The starting design is a 65-residue helical minibinder, modelled against a patch of helices and a strand on an SDR family NAD(P)-dependent oxidoreductase from Actinomycetota.

Target sequence: MNAIETEYEVDVTVAMQTNGCGRPSASPVRQDAVAIVTGGSVGAGREIARELARWDWAIVVVYLEHQRTIEATVAEILAAEGKIVAVRADLADDLDVRRLFRESGAAFGGVDVVVHTTAESPSLLYQYAAHHVRPLGLIVSVAPADRVTPGVAHHLRERGISAGSASPEGVLAFLNKWRQHVC

Starting binder sequence: SIEKILRLILKMFRENPKWAKKLFSENPNFLRYYKRVLDEFLEENPEKKEMFKELKKVMEELISQ

Computed backbone of the complex, before any changes:
């Protein structure tokens, strides 16, 4: 066990200038956030969705294939009285990503966090998240350093939305710190 | 399938009605979302309407509150 297993780098070339509030809150501010989690049928996405639901967050899990495994994830979380919906979306399809955010809003009233855990390009996901994620929200990708257009980067900065990447093992630790630091 | 999820929700209302009513009534958008899922499922699968009649009724009652 070494530093890489507990350490992650948030490579946010676009959103390191968040809200200017640097002090951690004594009380958690994001106790009931709404998170989109891509890749929710297996692996890291499934585990992240399970833990966020245990935080009493509302979860939108995204899948494209493997309907039986996404059903198992949803069933497990519902049986534990968690709040979860599943949305089938191809993240390379503009209409699907638009519908993903519309369905997330319909189910839970908005989106605070996007966790991208698959190898699919997050380009459309970031584009729509820049307009649909609530101010002071977060976008984190498990993929290598993310790239966004200058226009998307501008919208993220204006709304104080943080964006970056983390290892699969580090995402939950990062989210836990984030929910304690939002002012 | 969507049916498996809807059967789990029905089971929640049958086995833990106070918990299920609290969960859905305190989260009205979540309630409306699954009501839509149920209605669309039953439109595509009319032979299942009797199986989910109880669930449809309880969700409609919660929405009207």
């Amino acid at each position: 066990m070494n530093a890489i297993e507990t350490e992650y780098e948030v490579d946010v070339t676009v959103a390191m200038q968040t809200n200017g509030c640097g002090r951690p809150s004594a009380s958690p501010v994001r106790q009931d956030a709404v998170a989109i989690v891509t890749g929710g049928s297996v692996g890291a996405g499934r585990e992240i969705a399970r833990e966020l639901a245990r935080w009493d967050w509302a979860i939108v899990v995204v899948y494209l294939e493997h309907q039986r495994t996404i059903e198992a994830t949803v069933a497990e979380i519902l049986a534990a009285e968690g709040k979860i919906v599943a949305v089938r979306a191809d993240l390379a399809d503009d209409l699907d990503v638009r519908r993903l955010f519309r369905e997330s809003g319909a189910a839970f009233g908005g989106v605070d966090v996007v966790v991208h855990t698959t190898a699919e390009s997050p380009s459309l996901l970031y584009q729509y998240a820049a307009h649909h994620v609530r101010p002071l929200g977060l976008i984190v990708s498990v993929a290598p350093a993310d790239r966004v257009t200058p226009g998307v980067a501008h919208h993220l900065r204006e709304r104080g939305i943080s964006a970056g990447s983390a290892s699969p093992e580090g995402v939950l630790a990062f989210l836990n710190k984030w929910r304690q630091h939002v002012c | 399938s969507i049916e498996k999820i809807l059967r789990l929700i029905l089971k929640m209302f049958r086995e833990n009605p106070k918990w299920a009513k609290k969960l859905f009534s305190e989260n009205p958008n979540f309630l409306r979302y699954y009501k839509r899922v149920l209605d669309e499922f039953l439109e595509e699968n009319p032979e299942k309407k009797e199986m989910f009649k109880e669930l449809k009724k309880v969700m409609e009652e919660l929405i009207s509150q």

At the binder's N-terminus, Ser1 makes a backbone hydrogen bond to target Glu71, while Ile5 and Leu8 of helix 1 rest on target Val74 and Ala75. Helix 2 brings Trp19 against Glu81 in a target loop. On helix 3, Phe30 nestles between the target's strand and Phe108, Tyr33 and Tyr34 meet target Val85, and Arg36 pairs with target Glu103. All structures and binding effects here are computed estimates, which only experiments could confirm.

## Candidate 1: Y33F

The predicted effect of Y33F on binding is negative. Binder Tyr33 lies against target Val85 and Ala107, and although phenylalanine keeps the ring, the mutant cannot be placed reliably. The hydroxyl seems to matter, and the starting design remains the parent sequence, the best so far on which each candidate is built.

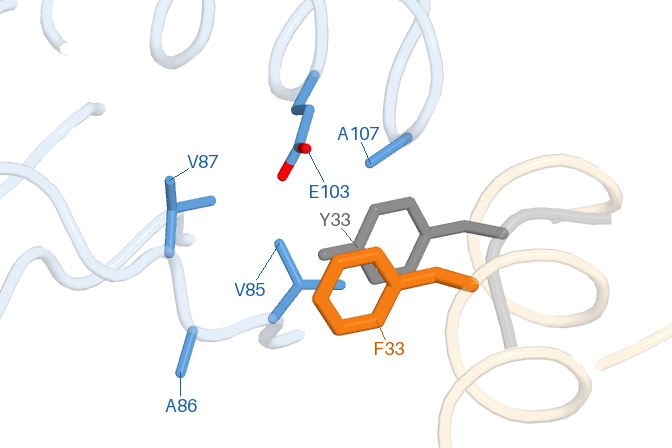
Y33F, with the old side chain in gray, the new one in orange, and target residues including Val85, Glu103 and Ala107 in blue. Throughout, dashed lines are the polar contacts of just the one model drawn; the discussion ignores those that don't recur across predictions.

## Candidate 2: I5Y

Introducing I5Y into the binder decreases its predicted affinity. Ile5 makes a hydrophobic contact with target Val74, whereas the tyrosine variant finds no convincing binding mode. The larger ring may be awkward in this background, and the parent keeps isoleucine.

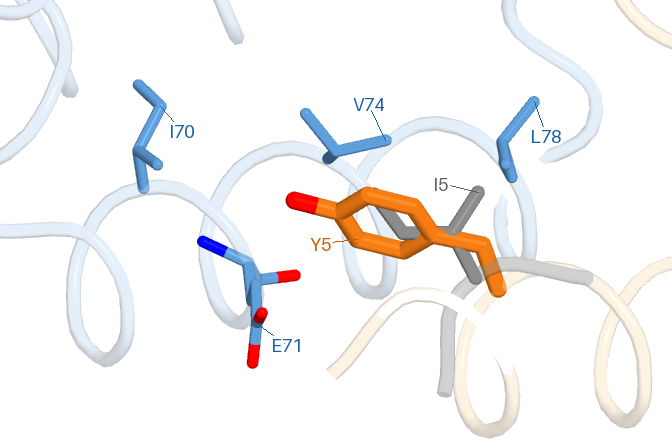
I5Y beside target Ile70, Glu71, Val74 and Leu78.

## Candidate 3: W19R

With W19R, modelled binding comes out far stronger than for the parent sequence. Binder Trp19 merely leans on target Glu81, while arginine forms a salt bridge with it. A positive charge probably suits this acidic loop residue better than an indole does. W19R is carried forward.

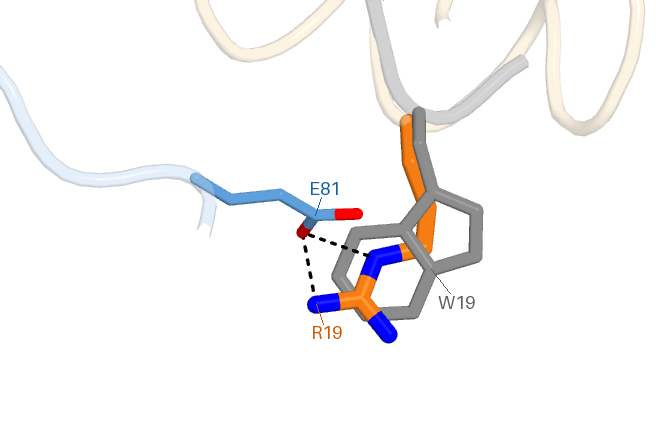
W19R beside target Glu81.

## Candidate 4: F30G and V37K

Honestly, the F30G/V37K mutant looks like a long step backward in the prediction. Glycine removes the ring that meets target Lys83, Ile84, Val85 and Phe108, and may loosen helix 3, while binder Val37 has no consistent contact to lose. I suspect the glycine, but two mutations and an uncertain structure leave that open. Neither is kept.

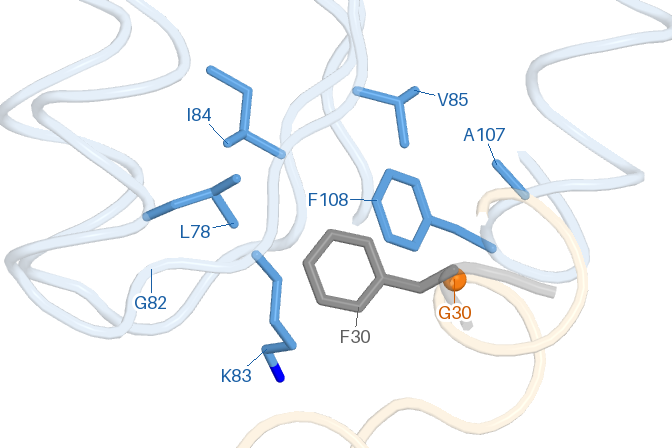
F30G among target Lys83, Ile84, Val85 and Phe108.

## Candidate 5: N29S and Y33N

The computed effect of N29S with Y33N is strongly negative. Binder Asn29 only grazes target Ala106 and Ala107; serine hydrogen-bonds to the backbone of the first and touches the second. Binder Asn33 still reaches target Val85, but binder Leu23 and Asn27 lose their contacts with target Glu81 and Lys83. The new hydrogen bond apparently cannot make up for those losses and the missing ring, and the pair is dropped.

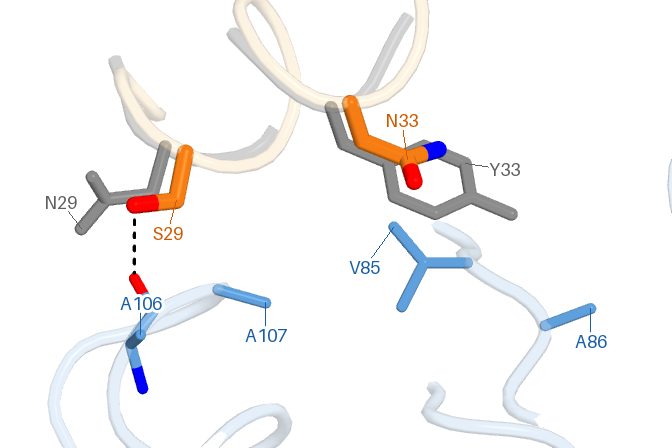
N29S and Y33N with target Val85, Ala86, Ala106 and Ala107.

## Candidate 6: Y34F

Introducing Y34F lowers the expected affinity. Binder Tyr34 hydrogen-bonds to the backbone of target Ile84; phenylalanine cannot, and settles against target Val74 and Leu78. Binder Ile2 gains packing with target Glu71, but binder Ile5 leaves target Val74 and binder Asn27 leaves target Lys83. The hydroxyl may help register the binder on the strand, and the tyrosine stays.

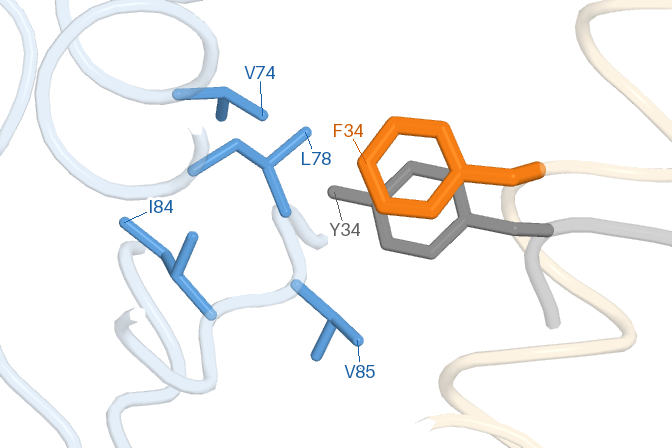
Y34F with target Val74, Leu78, Ile84 and Val85.

## Candidate 7: F30S and Y33E

With F30S and Y33E, predicted binding comes out far weaker than for the parent sequence. Two rings that cover target Val85 give way to a small polar group and an acid, and no dependable complex emerges. Lost hydrophobic burial is a plausible cause, though the share of each mutation is unknown. Both are discarded.

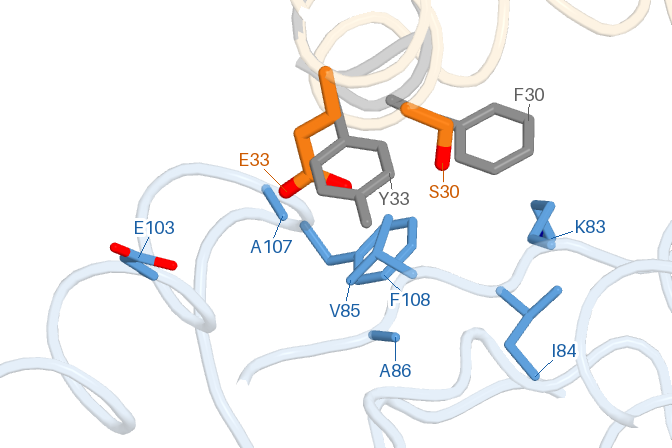
F30S and Y33E laid onto the parent's pose, with target Val85, Glu103, Ala107 and Phe108.

## Candidate 8: F30I

The F30I mutant looks like a major setback in the model. Isoleucine still touches target Lys83 and Phe108 but loses the phenylalanine's contacts with target Ile84 and Val85. Hydrophobicity alone seems insufficient here: the site probably needs the ring's reach and flat face. The parent keeps Phe30.

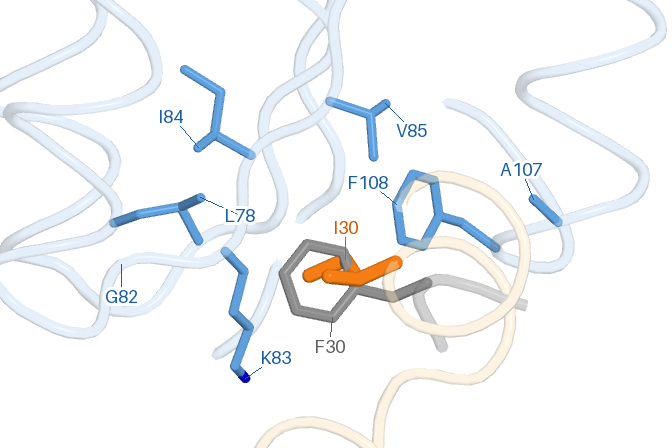
F30I among target Lys83, Ile84, Val85 and Phe108.

## Candidate 9: I2V

The effect of I2V on computed binding is positive. At the start of binder helix 1, both isoleucine and valine only brush target Glu71, so the contacts do not explain the gain. I2V joins W19R in the parent sequence.

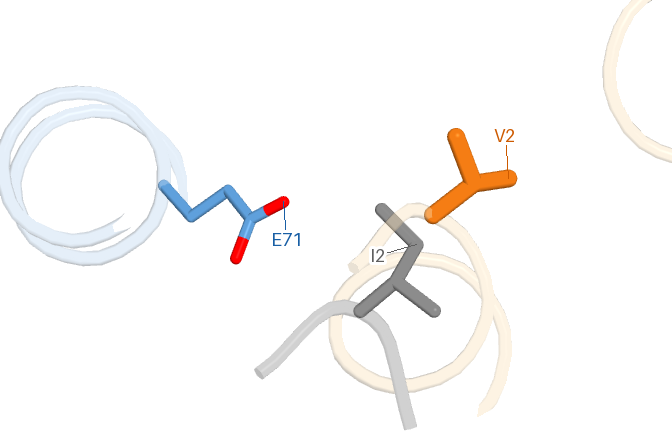
I2V beside target Glu71.

## Candidate 10: F30S

Introducing F30S sharply decreases the predicted affinity. In the parent, Phe30 spans the target's strand and Phe108, and its backbone hydrogen-bonds to that of target Ala107. With serine, the binder's placement becomes uncertain, probably because so small a side chain leaves the site empty. The mutation is thus harmful even without Y33E, and is rejected.

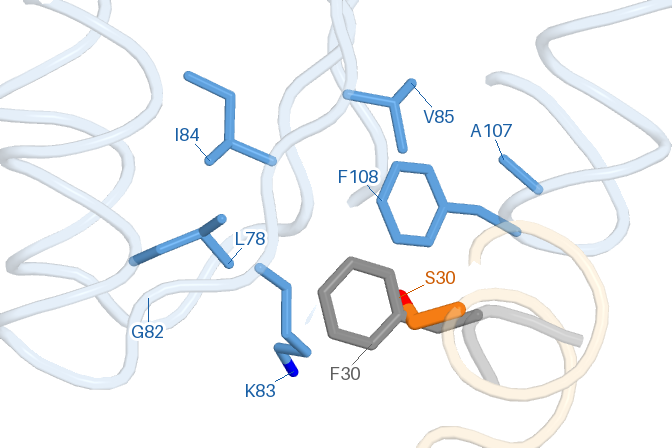
F30S superimposed on the parent's pose, with target Lys83, Val85, Ala107 and Phe108.

## Candidate 11: I5Y and V37K

With I5Y and V37K, modelled binding comes out stronger than for the parent sequence. Binder Tyr5 keeps the isoleucine's contact with target Val74 and extends to target Glu71. Binder Lys37 forms a salt bridge with target Glu103, where valine had no regular partner.

Both mutations have appeared in losing candidates, I5Y alone and V37K with F30G. The lysine, or the intervening W19R and I2V, may help accommodate the tyrosine, but neither new mutation can be credited separately. Both are carried forward.

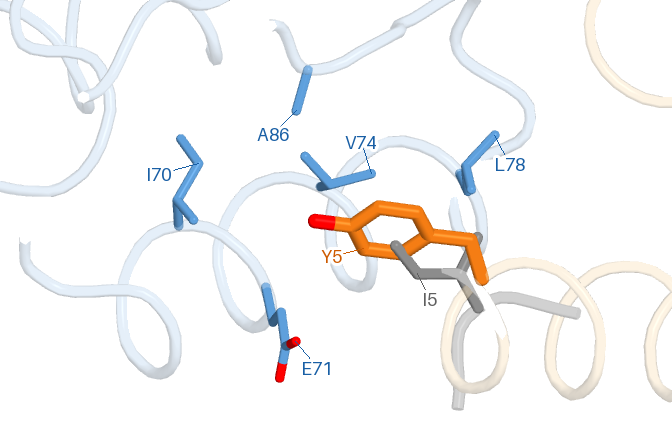
I5Y with target Ile70, Glu71, Val74, Leu78 and Ala86.

## Candidate 12: F30I and K37H

Frankly, the F30I/K37H mutant looks like a large predicted loss. It has no trustworthy pose, but F30I alone has already lost contact with target Ile84 and Val85, and a mostly neutral histidine is unlikely to preserve the lysine's salt bridge to target Glu103. Both could contribute, and the parent sequence stands.

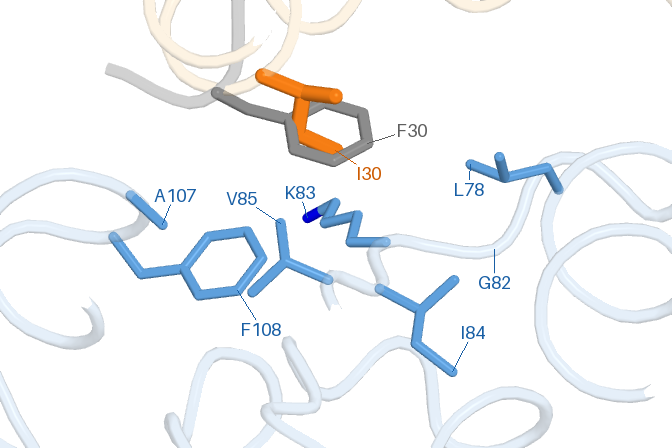
F30I with target Lys83, Ile84, Val85, Ala107 and Phe108.

## Candidate 13: R19Q and L23G

The predicted effect of R19Q with L23G is strongly negative. Both helix 2 residues engage target Glu81 in the parent. Glutamine stays in contact but trades the salt bridge for a hydrogen bond, and glycine loses the leucine's packing. Lost charge pairing, lost packing and a floppier helix are all possible causes. Neither mutation is retained.

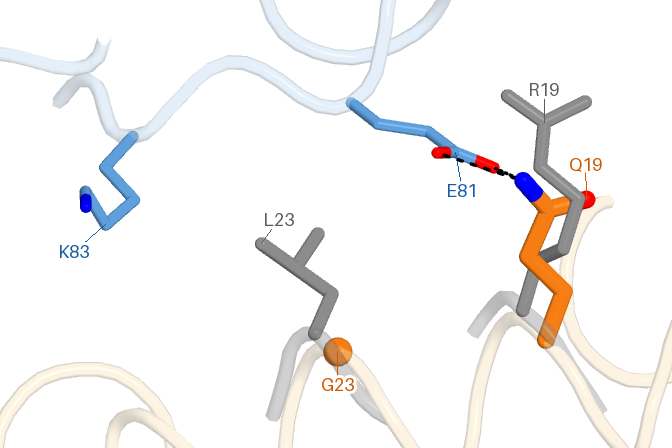
R19Q and L23G with target Glu81 and Lys83.

## Candidate 14: L8K and F30G

Introducing L8K and F30G greatly reduces the computed affinity. Binder Leu8 sits on target Ala75 and Leu78, a nonpolar surface unlikely to welcome lysine, and glycine again strips the ring from the target's strand. The complex is too uncertain to show what either replacement does, and the pair is set aside.

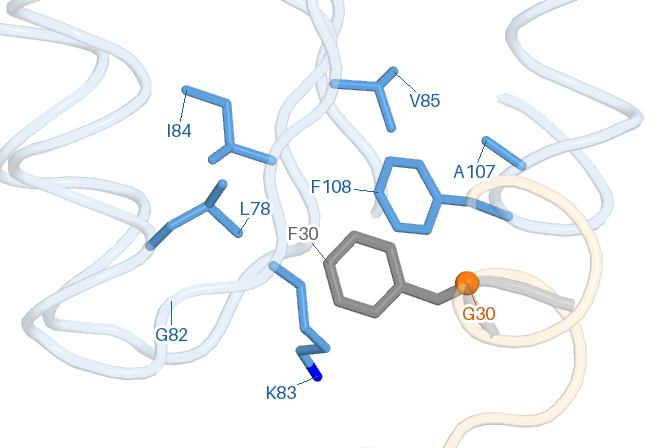
F30G laid onto the parent's pose, with target Lys83, Ile84, Val85 and Phe108.

## Candidate 15: N29K and F30M

With N29K and F30M, expected binding comes out far weaker than for the parent sequence. Binder position 29 only skims target Ala106 through Gly109 with either residue. Binder Met30 keeps target Lys83 and Phe108 but loses Ile84, Val85 and the backbone hydrogen bond to Ala107, while binder Met12 comes off target Glu81. The resemblance to F30I points toward the methionine without proving it responsible. The parent is unchanged.

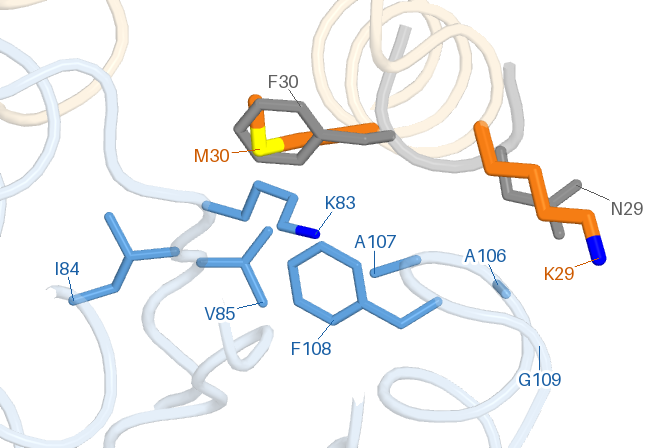
F30M and N29K with target Lys83 through Val85 and Ala106 through Gly109.

## Candidate 16: N27L

The N27L mutant looks like a big step backward in the model. In the loop before binder helix 3, leucine keeps the asparagine's contact with target Lys83 and adds target Phe108. Binder Glu26 gains a salt bridge to target Lys83 but also approaches the like-charged target Asp56. Meanwhile, binder Met12 and Arg19 lose packing against target Glu81, and binder Phe30 loses target Ile84. The local gains seem to come at the cost of the wider fit, so Asn27 stays.

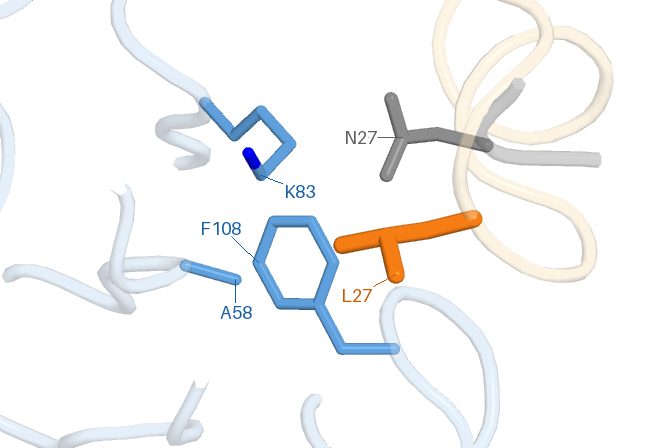
N27L with target Ala58, Lys83 and Phe108.

## Candidate 17: L8V

The effect of L8V on predicted binding is positive. Valine retains the leucine's contacts with target Ala75 and Leu78 and adds target Ala79. Against such small residues, a shorter side chain may let the two helices fit more snugly. L8V enters the parent sequence.

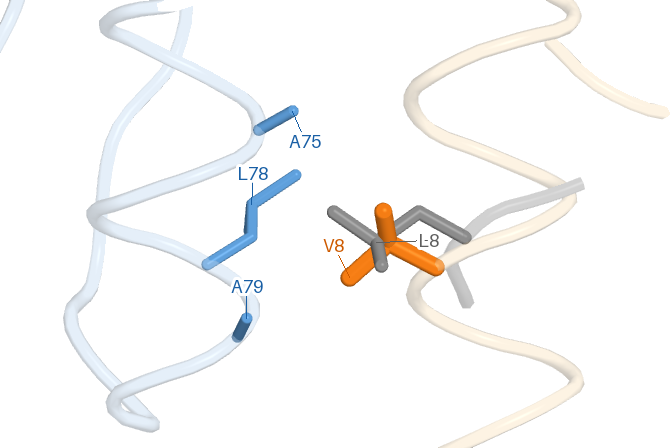
L8V with target Ala75, Leu78 and Ala79.

## Candidate 18: Y33W

Introducing Y33W leaves the modelled affinity about unchanged. Like tyrosine in this parent, tryptophan covers target Val85, Ala106 and Ala107 and hydrogen-bonds to target Glu103. Each offers a ring with a hydrogen-bond donor, which probably explains the tie. The parent keeps Tyr33.

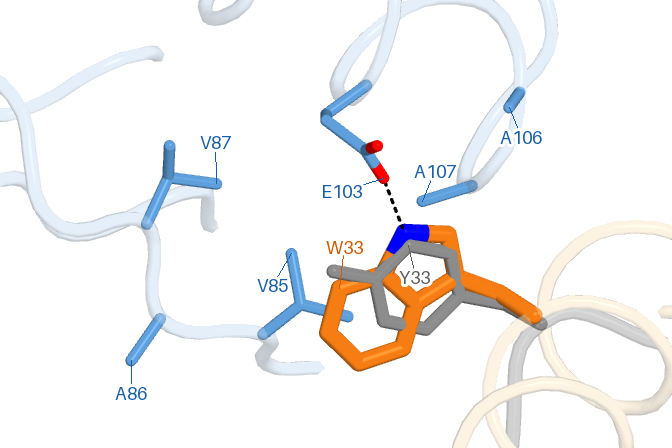
Y33W with target Val85, Glu103, Ala106 and Ala107.

## What this target wants from a binder

The best design carries I2V, I5Y, L8V, W19R and V37K. It ranks far above the start, and its interface is predicted with confidence.

Final binder sequence: SVEKYLRVILKMFRENPKRAKKLFSENPNFLRYYKRKLDEFLEENPEKKEMFKELKKVMEELISQ

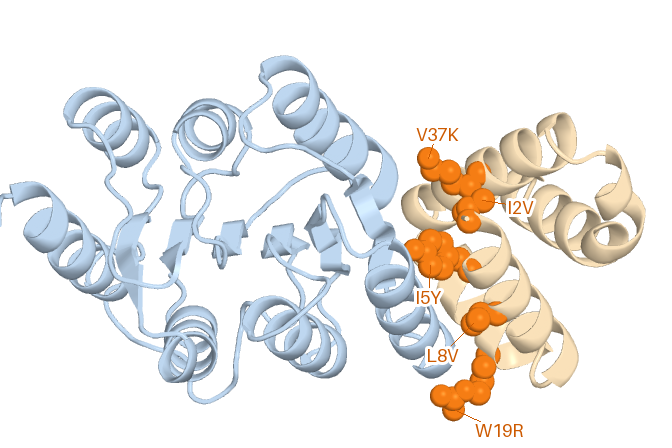
The whole final complex, with the target in pale blue, the binder in pale orange, and side chains that differ from the start as orange spheres.

The predictions favor an aromatic anchor on binder helix 3: phenylalanine at position 30 against the target's strand and Phe108, tyrosine at 34 to hydrogen-bond to the backbone of target Ile84, and a ring with a donor, tyrosine or tryptophan, at 33.

Around that anchor they favor positive charges facing the target's glutamates. Binder Arg19, flanked by Met12 and Leu23, engages target Glu81, and binder Arg36 pairs with target Glu103. Binder Lys37 is less certain, since it succeeds only alongside I5Y and its salt bridge is not among the final contacts. On helix 1, compact valine at position 8 suits target Ala75, Leu78 and Ala79, valine at 2 helps for no evident reason, and tyrosine at 5 depends on its background.

The predictions argue against replacing binder Phe30, even with another hydrophobic residue such as isoleucine, against removing the hydroxyls of Tyr33 or Tyr34, and against leucine in place of Asn27. They also disfavor giving up the charge and packing of helix 2 together. An added contact appears to be worth little when it disturbs the rest of the interface.